Engineer: The target is a ChrR-like cupin domain-containing protein from Bacillales: MKQQHFISKIGDRQWKKGVFHNSEYQPLWKERTEKSRTEAFIVKLNPGGFIPVHNHPGREYAYVLEGRMLAGGEPMEQGDFLTAGPGELHDIRTDTGVIFFIVIEEPIEIVEDSDD

The starting antibody Fv is: VH: EVQLVQSGAEVKKPGSSVKVSCKASGYTSGLGIISWVRQAPGQGLEWMGVIFALRGNTNYAQKFQGRVTITADESTSTAYMELSSLRSEDTAVYYCARLYYTFPFWIEYWGQGTLVTVSS VL: NFMLTQPHSVSESPGKTVTISCTRSSGSDRFWFIQWYQQRPGSAPTTVIYEDDERPSGVPDRFSGSIDSSSNSASLTISGLKTEDEADYYCQSYDTSLRDLVFGGGTKLTVL

Modelled complex:
Amino acid sequence: MKQQHFISKIGDRQWKKGVFHNSEYQPLWKERTEKSRTEAFIVKLNPGGFIPVHNHPGREYAYVLEGRMLAGGEPMEQGDFLTAGPGELHDIRTDTGVIFFIVIEEPIEIVEDSDD
Amino acid sequence: EVQLVQSGAEVKKPGSSVKVSCKASGYTSGLGIISWVRQAPGQGLEWMGVIFALRGNTNYAQKFQGRVTITADESTSTAYMELSSLRSEDTAVYYCARLYYTFPFWIEYWGQGTLVTVSS
Amino acid sequence: NFMLTQPHSVSESPGKTVTISCTRSSGSDRFWFIQWYQQRPGSAPTTVIYEDDERPSGVPDRFSGSIDSSSNSASLTISGLKTEDEADYYCQSYDTSLRDLVFGGGTKLTVL
């Protein structure tokens, strides 16, 4: 079998330490080809969570599973969807916490180390 | 394949300045985040500073504040590090390094290094 | 605001396992991720571990990283030691208060 679909079961996943303060993530899938660096995860930002202003060298697709956040100052709640691509900068903030599903075609690029 | 190719070795007199270039090739995005690290003979790695090339923001190690300037030219995919008021203690191999796009800013690619010798 | 301390040298025989330590002097619990770089004599460094325990593409799985938060330390472990592993090894972390990269002093690995 050279190609088949992939299923990630919730019982097989564990939360890992995220790269942002008070963040956690669950890896879902990672492309392993020379042509693609696409990854999918679940991200949790705890209350007060913040991702600094960043660029999207590849397009990202995010869907809020739980809680709420501000994307570039615009509110998103459970069920809301976001996509952003090259040159479409934003930060992410949450006062009360958020869990979202995300697919990225390339890693995000922090464009300045943030000061609030 | 991303490569960082630096300018050649330089011999400088005390009190002068040096400007080392770092040209990125092998990818289609911008320069990203470029850091400079030096290594004196027989010594460890010493961080000098960083530029976030998209917006031009810089941060310099306190030791080099006032003597180092890091710049980027996206049109040529080239970053520069200039160190002024050179002293013999500045004799070192100078590396450019491309950082990963986000925290924890680990070094994804290293330049080959540029030897700068400061002697009279 | 912190320093990373490594042993100056370690040695071990081919085929054996070596562990190189990296200890943080003090500091914030806010942002604690360790990278490891290998530098062979006369060459630029290369990254062998990032984010505590991740390997870049092309780095063999006999290189592994771990962290021990209770002792403020990290370890690079090289199993099945080969003569080509003889190099200097540097740990590195990011200081969020100064916004700079902090390197350990380096460890010379000798394979005898």
């Amino acid at each position: 079998m050279k190609q088949q679909h992939f299923i990630s079961k919730i019982g097989d996943r564990q939360w890992k330490k995220g790269v942002f303060h008070n963040s956690e993530y669950q890896p879902l899938w990672k492309e392993r080809t020379e042509k693609s660096r696409t990854e999918a995860f679940i991200v949790k930002l705890n209350p007060g969570g913040f991702i600094p202003v960043h660029n999207h060298p590849g397009r990202e697709y995010a869907y809020v599973l739980e809680g709420r956040m501000l994307a570039g100052g615009e509110p998103m709640e459970q069920g809301d969807f976001l996509t952003a691509g090259p040159g479409e900068l934003h930060d992410i903030r949450t006062d009360t916490g958020v869990i979202f599903f995300i697919v990225i075609e390339e890693p995000i690029e922090i464009v300045e180390d943030s000061d609030d | 394949e991303v490569q960082l190719v630096q300018s050649g070795a330089e011999v400088k007199k005390p009190g002068s300045s040096v400007k080392v270039s770092c040209k990125a090739s092998g990818y289609t995005s911008g320069l990203g985040i470029i850091s400079w690290v030096r290594q004196a003979p027989g010594q460890g790695l010493e961080w000098m500073g960083v530029i976030f090339a998209l917006r031009g923001n810089t941060n310099y190690a306190q030791k080099f504040q006032g003597r180092v300037t890091i710049t980027a030219d996206e049109s040529t995919s080239t970053a520069y590090m200039e160190l002024s008021s050179l002293r013999s203690e500045d004799t070192a191999v100078y590396y450019c390094a491309r950082l990963y796009y986000t925290f924890p800013f680990w070094i994804e690619y290293w330049g080959q290094g540029t030897l700068v010798t400061v002697s009279s | 605001n912190f320093m990373l301390t490594q042993p100056h040298s370690v040695s071990e025989s081919p085929g054996k396992t070596v562990t190189i330590s990296c200890t943080r002097s003090s500091g914030s619990d806010r942002f604690w991720f360790i990278q490891w770089y290998q530098q062979r004599p006369g060459s630029a460094p290369t990254t062998v571990i990032y984010e505590d325990d991740e390997r870049p593409s092309g780095v063999p799985d006999r290189f592994s990283g771990s962290i021990d938060s209770s002792s403020n330390s990290a370890s690079l472990t090289i199993s099945g030691l080969k003569t080509e592993d003889e190099a200097d090894y540097y740990c590195q972390s990011y200081d969020t208060s100064l916004r700079d990269l902090v390197f350990g002093g380096g460890t010379k690995l000798t394979v005898l």

Where do they meet?

Analyst: The heavy chain lies along the target's loop from P107 to D113 and reaches V19 and F20, while the light chain sits mainly around target K17 to H21. All structures and changes in binding here are predictions, not measurements. Numbering is sequential along each chain, and residues not marked heavy or light are the target's.

Engineer: The first candidate has heavy P to N at position 104 and light F to P at position 33. What happens?

Analyst: Heavy P104 only grazes V19, and light F33 rests on K17, G18 and V19. Predicted affinity rises sharply, making this the current lead. The antibody shifts: heavy N104 meets Y25, light P33 meets K16, and heavy Y100 hydrogen-bonds to E39. The new seating may explain the gain, but neither substitution can be credited alone.

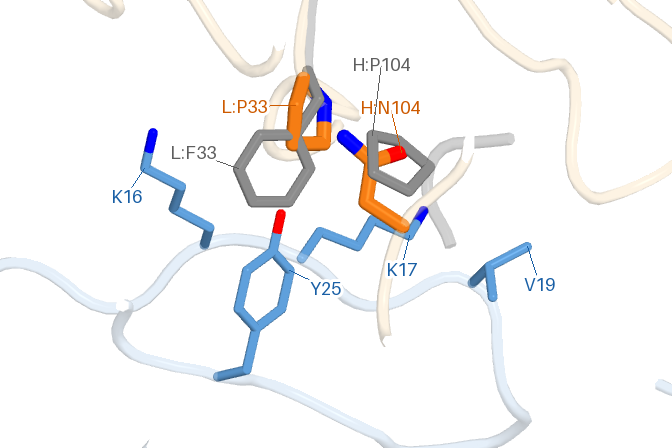
Light F33P and heavy P104N, with the old binder overlaid on the new pose, old side chains gray, new ones orange, and target K16, K17, V19 and Y25 blue. Only one of the repeated predictions is pictured each time, with dashes for its possible hydrogen bonds; some don't hold up in repeat predictions, and the text doesn't count them.

Engineer: What about heavy Y to S at position 100 with F to M at position 103?

Analyst: Besides bonding to E39, heavy Y100 contacts R37 and P107. Heavy F103 sits among F20, Y25, F41, V43 and I102. This candidate is predicted to bind worse. The pose moves, serine loses the E39 bond, and methionine trades F20 and I102 for I51. Either aromatic ring may be missed.

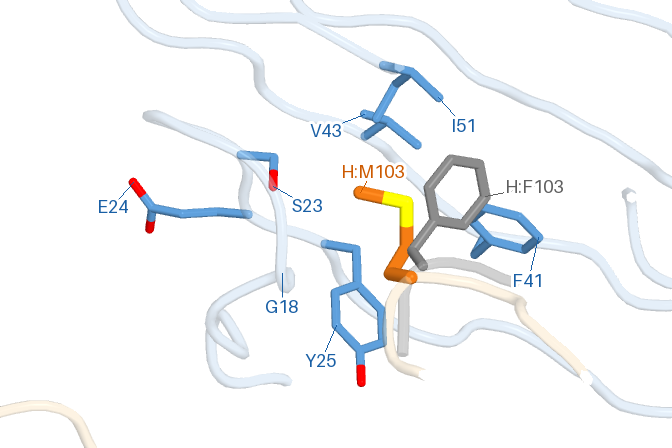
Heavy F103M near target Y25, F41, V43 and I51.

Engineer: And heavy F to R at position 52 with F to L at position 103?

Analyst: Heavy F52 contacts I110 and D113, and heavy F103 occupies that hydrophobic pocket. Predicted affinity is about unchanged. Arginine forms a salt bridge with D113, while leucine keeps the pocket contacts except I102. Both may be tolerated, or their effects may cancel.

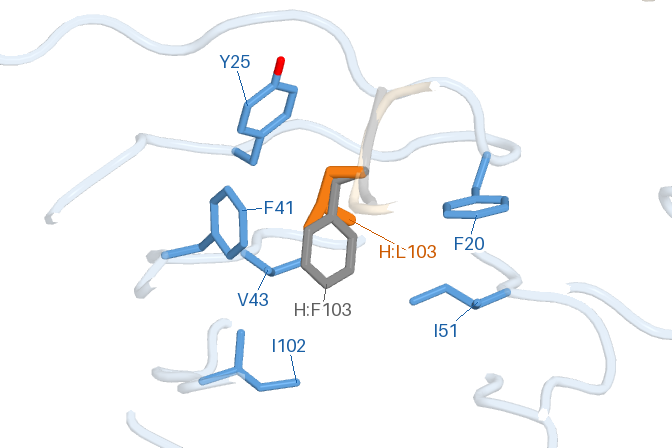
Heavy F103L among target F20, Y25, F41 and I102.

Engineer: Suppose that leucine substitution comes with light E to Y at position 54.

Analyst: Light E54 forms a salt bridge with R32. The modelled interaction gets weaker. Tyrosine lies against K30 instead, and leucine again misses I102. Since the previous candidate tolerates leucine, the lost charge pair is a plausible cause.

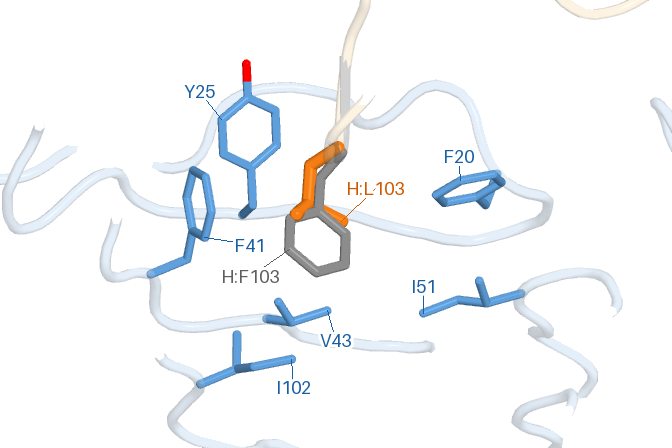
Heavy F103L beside target Y25, F41, V43 and I102.

Engineer: How about heavy I to K at position 33 and Y to K at position 100?

Analyst: Heavy I33 rests on I110, and heavy Y100 engages R37, E39 and P107. The pair comes out behind in the prediction. Heavy K33 hardly reaches I110, and heavy K100 pairs with E109 but lets go of R37 and E39. New salt bridges apparently cannot replace what is lost.

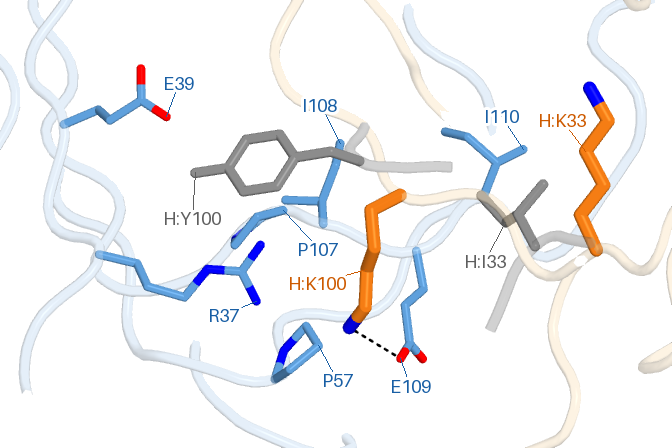
Heavy Y100K and I33K near target R37, E39, E109 and I110.

Engineer: Next are heavy S to Y at position 29, Y to F at position 101 and F to M at position 103.

Analyst: Heavy S29 brushes E109, heavy Y101 contacts V19, F20, I108 and I110, and heavy F103 fills the pocket. Predicted affinity falls steeply. Heavy Y29 reaches P57 and heavy F101 keeps its neighbours, but methionine loses F41 and I102. Poorer pocket filling probably contributes.

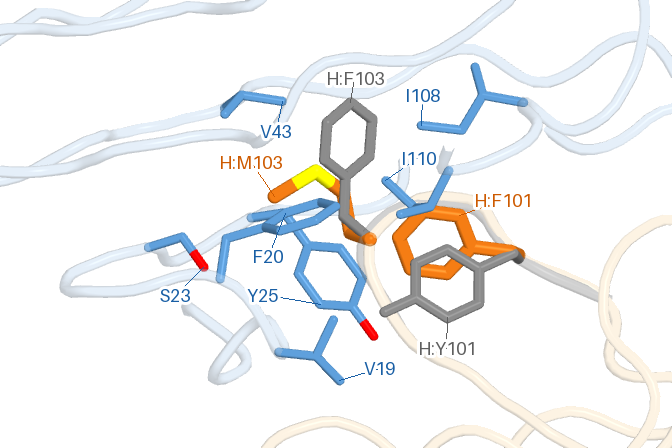
Heavy F103M and Y101F with target V19, F20, Y25 and I110.

Engineer: What of heavy T to M at position 102 and E to Q at position 108?

Analyst: Heavy T102 touches F41 and I104, and heavy E108 forms a salt bridge with R37. The candidate is predicted to bind much worse, with a pose too uncertain to read. Glutamine lacks the charge for that bridge and methionine may crowd the site, but both explanations are conjecture.

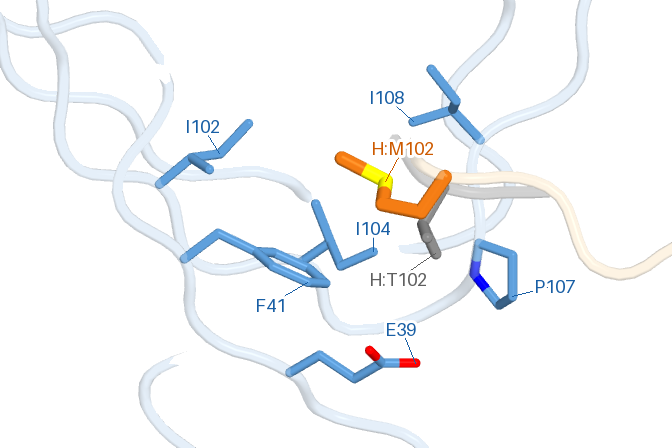
Heavy T102M near target F41, I104 and P107.

Engineer: And light T to I at position 96 with R to L at position 99?

Analyst: Light T96 skims K17, while light R99 pairs with D113. Predicted affinity decreases greatly. The pose shifts, and neither new side chain holds a lasting contact. Leucine cannot complement D113's negative charge, which likely matters.

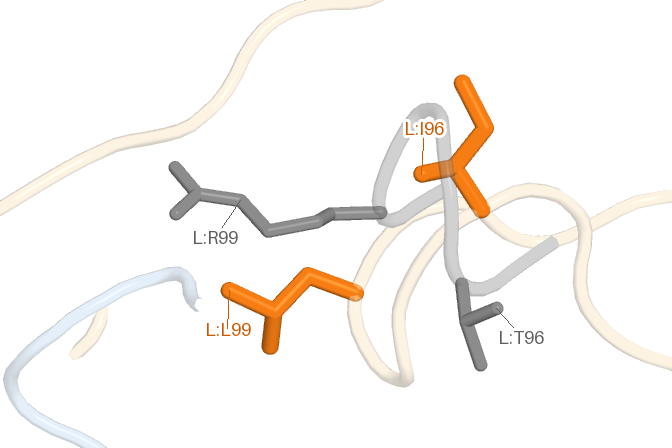
Light R99L and T96I, with the old binder overlaid on the new pose and no target residue near enough to draw.

Engineer: What about heavy L to K at position 54 with light D to S at position 52?

Analyst: Heavy L54 lies against V111, and light D52 forms a salt bridge with K16. The modelled interaction gets much weaker. Lysine only grazes E109, serine has no stable partner, and heavy Y101 loses its backbone hydrogen bond to I108. Losses on both chains may add up.

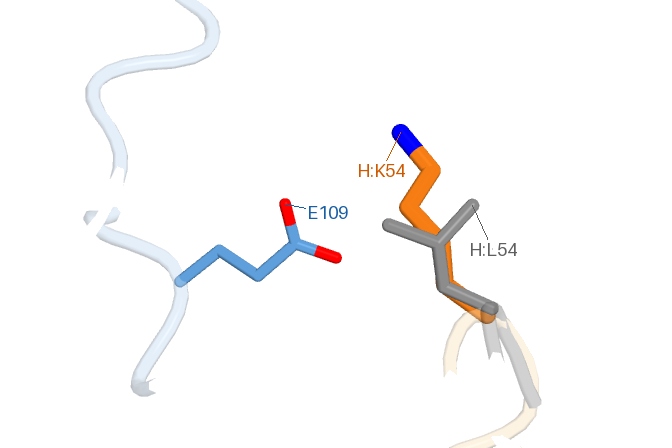
Heavy L54K near target E109, with the old binder overlaid on the new pose.

Engineer: Then heavy Y to W at position 101 and light W to Q at position 32?

Analyst: Heavy Y101 spans V19, F20, I108 and I110, and light W32 touches K17. This comes out far ahead in the prediction and becomes the current lead. Tryptophan gains D113, loses F20 and keeps the backbone bond, while glutamine still touches K17. Heavy F52 and L54 also gain contacts, so the benefit may be spread across the interface.

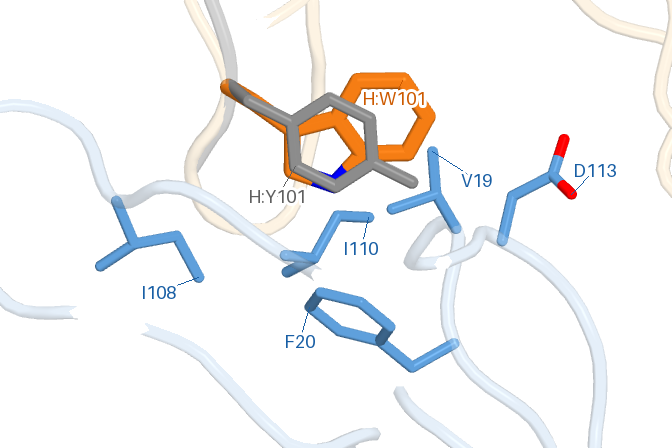
Heavy Y101W among target V19, I108, I110 and D113.

Engineer: From there, take heavy G to I at position 32, F to M at position 52 and T to F at position 102.

Analyst: Heavy G32 brushes E109, heavy F52 runs along I110 to D113, and heavy T102 touches F41 and P107. Predicted affinity falls a long way. Isoleucine and methionine make no lasting contact, although the new phenylalanine reaches F41, I104 and I108. Lost packing along the loop or added bulk could be responsible.

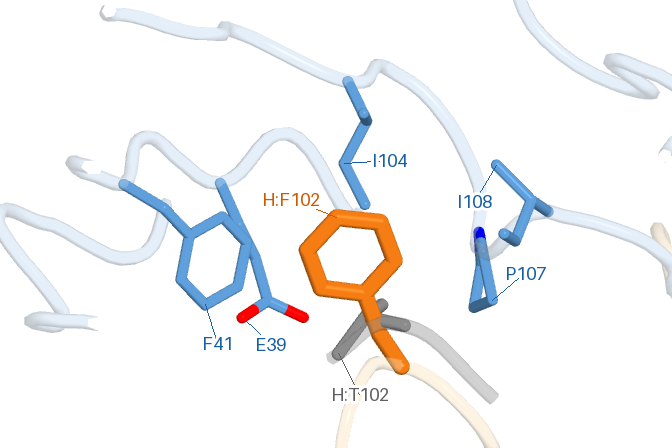
Heavy T102F beside target F41, I104 and I108.

Engineer: What happens with heavy W to Y at position 101 and light Q to A at position 32?

Analyst: Heavy W101 contacts V19, I108, I110 and D113, and light Q32 rests on K17. The candidate is predicted to bind worse. Tyrosine regains F20 but packs against neither I108 nor D113, and alanine scarcely reaches K17. The smaller side chains may fit more loosely in this setting.

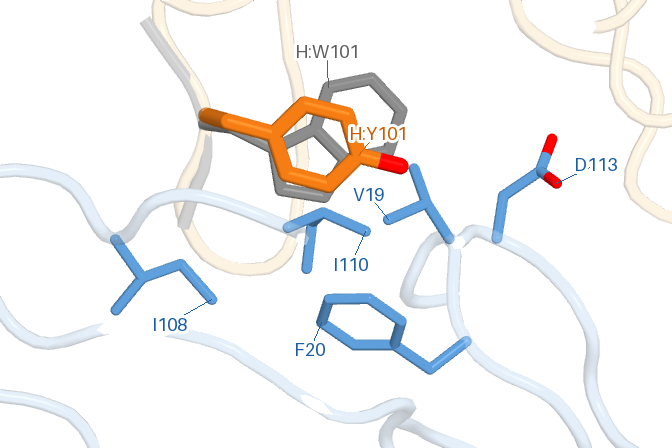
Heavy W101Y with target F20, I108 and D113.

Engineer: And those two substitutions plus light F to L at position 31?

Analyst: Light F31 only skims K17. The prediction is about level with the current lead, which stays. Leucine also just skims K17, so its own contacts do not explain why it offsets the other two. A new hydrogen bond between light R30 and K17 suggests an indirect effect.

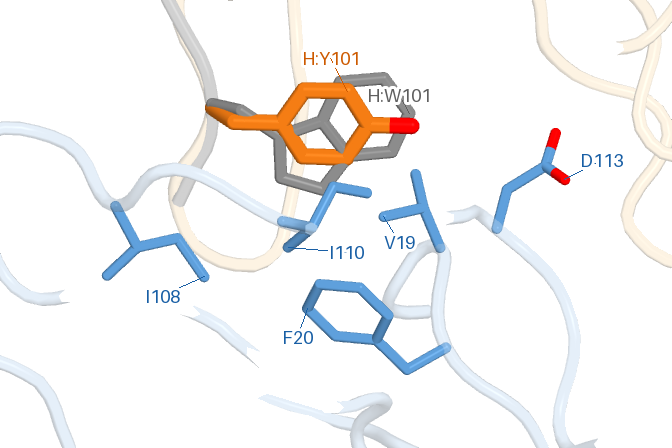
Heavy W101Y near target V19, F20 and I110.

Engineer: How about heavy L to I at position 54, W to Y at position 101 and F to M at position 103?

Analyst: Heavy L54 now touches H54, N55, E109 and V111, heavy W101 spans V19 and the I110 loop, and heavy F103 fills the pocket out to I104. Predicted affinity decreases sharply. Isoleucine keeps only E109, tyrosine lacks the I108 backbone bond, and methionine loses F41, I102 and I104. Any of these losses could contribute.

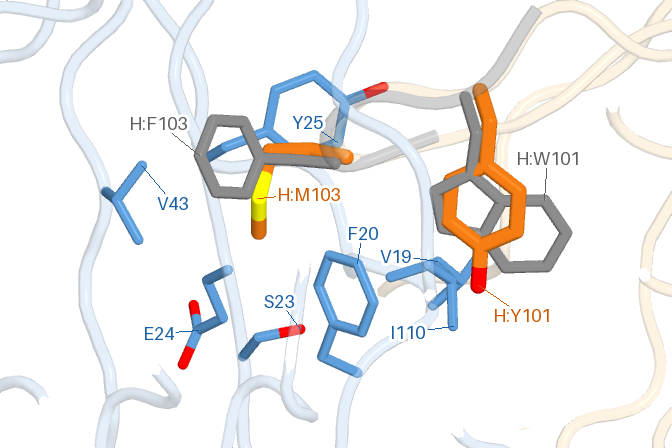
Heavy F103M and W101Y among target V19, F20, Y25 and I110.

Engineer: And heavy W to Y at position 101 and F to V at position 105, with light Q to A at position 32?

Analyst: Heavy W101 spans the same residues, heavy F105 rests on V19, and light Q32 on K17. Predicted affinity increases, making this the current lead. Tyrosine keeps the backbone bond, valine and alanine make only glancing contact, and heavy I33 gains E109 and I110. Without valine the other two substitutions come out behind, so it makes the difference here, perhaps by giving neighbouring loops room to settle.

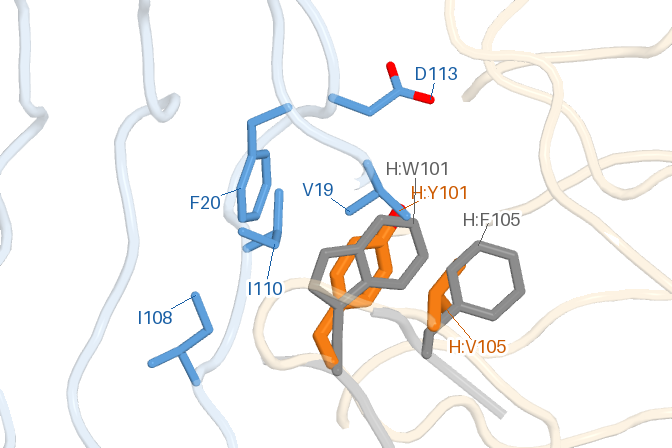
Heavy W101Y and F105V near target V19, F20, I108 and I110.

Engineer: Which design ranks highest overall?

Analyst: That one, which is predicted to bind far better than the start. It carries heavy N104 and V105 with light A32 and P33: VH: EVQLVQSGAEVKKPGSSVKVSCKASGYTSGLGIISWVRQAPGQGLEWMGVIFALRGNTNYAQKFQGRVTITADESTSTAYMELSSLRSEDTAVYYCARLYYTFNVWIEYWGQGTLVTVSS VL: NFMLTQPHSVSESPGKTVTISCTRSSGSDRFAPIQWYQQRPGSAPTTVIYEDDERPSGVPDRFSGSIDSSSNSASLTISGLKTEDEADYYCQSYDTSLRDLVFGGGTKLTVL

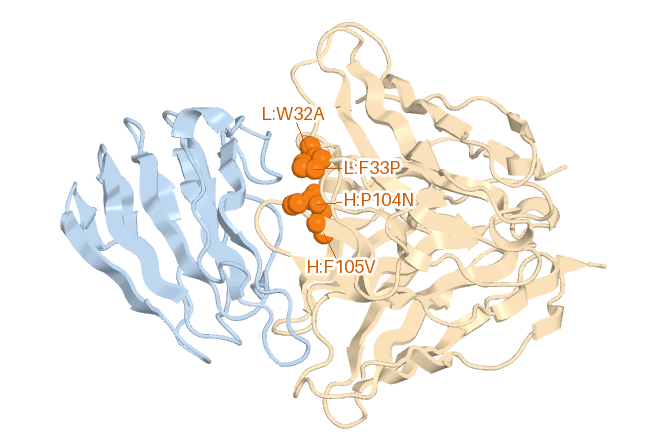
The final complex, with the target pale blue, the binder pale orange and side chains that differ from the start as orange spheres.

Engineer: So what does this target want from a binder?

Analyst: The predictions favor an aromatic core. Heavy F103 fills the hydrophobic pocket and bonds to the V19 backbone, tyrosine or tryptophan at heavy 101 links V19 with I110, and heavy Y100 bonds to E39. Heavy I33, F52 and L54 cover the stretch from E109 to D113.

Around that core they favor complementary charges: heavy E108 with R37, light D52 with K16, light E54 with R32 and light R99 with D113. Compact side chains appear to suit heavy 102, 104 and 105 and light 33.

They disfavor candidates that remove those salt bridges, replace heavy Y100 or L54, enlarge heavy T102 or put methionine at heavy 103. Because the substitutions come in groups, most of these single-position preferences remain inferences.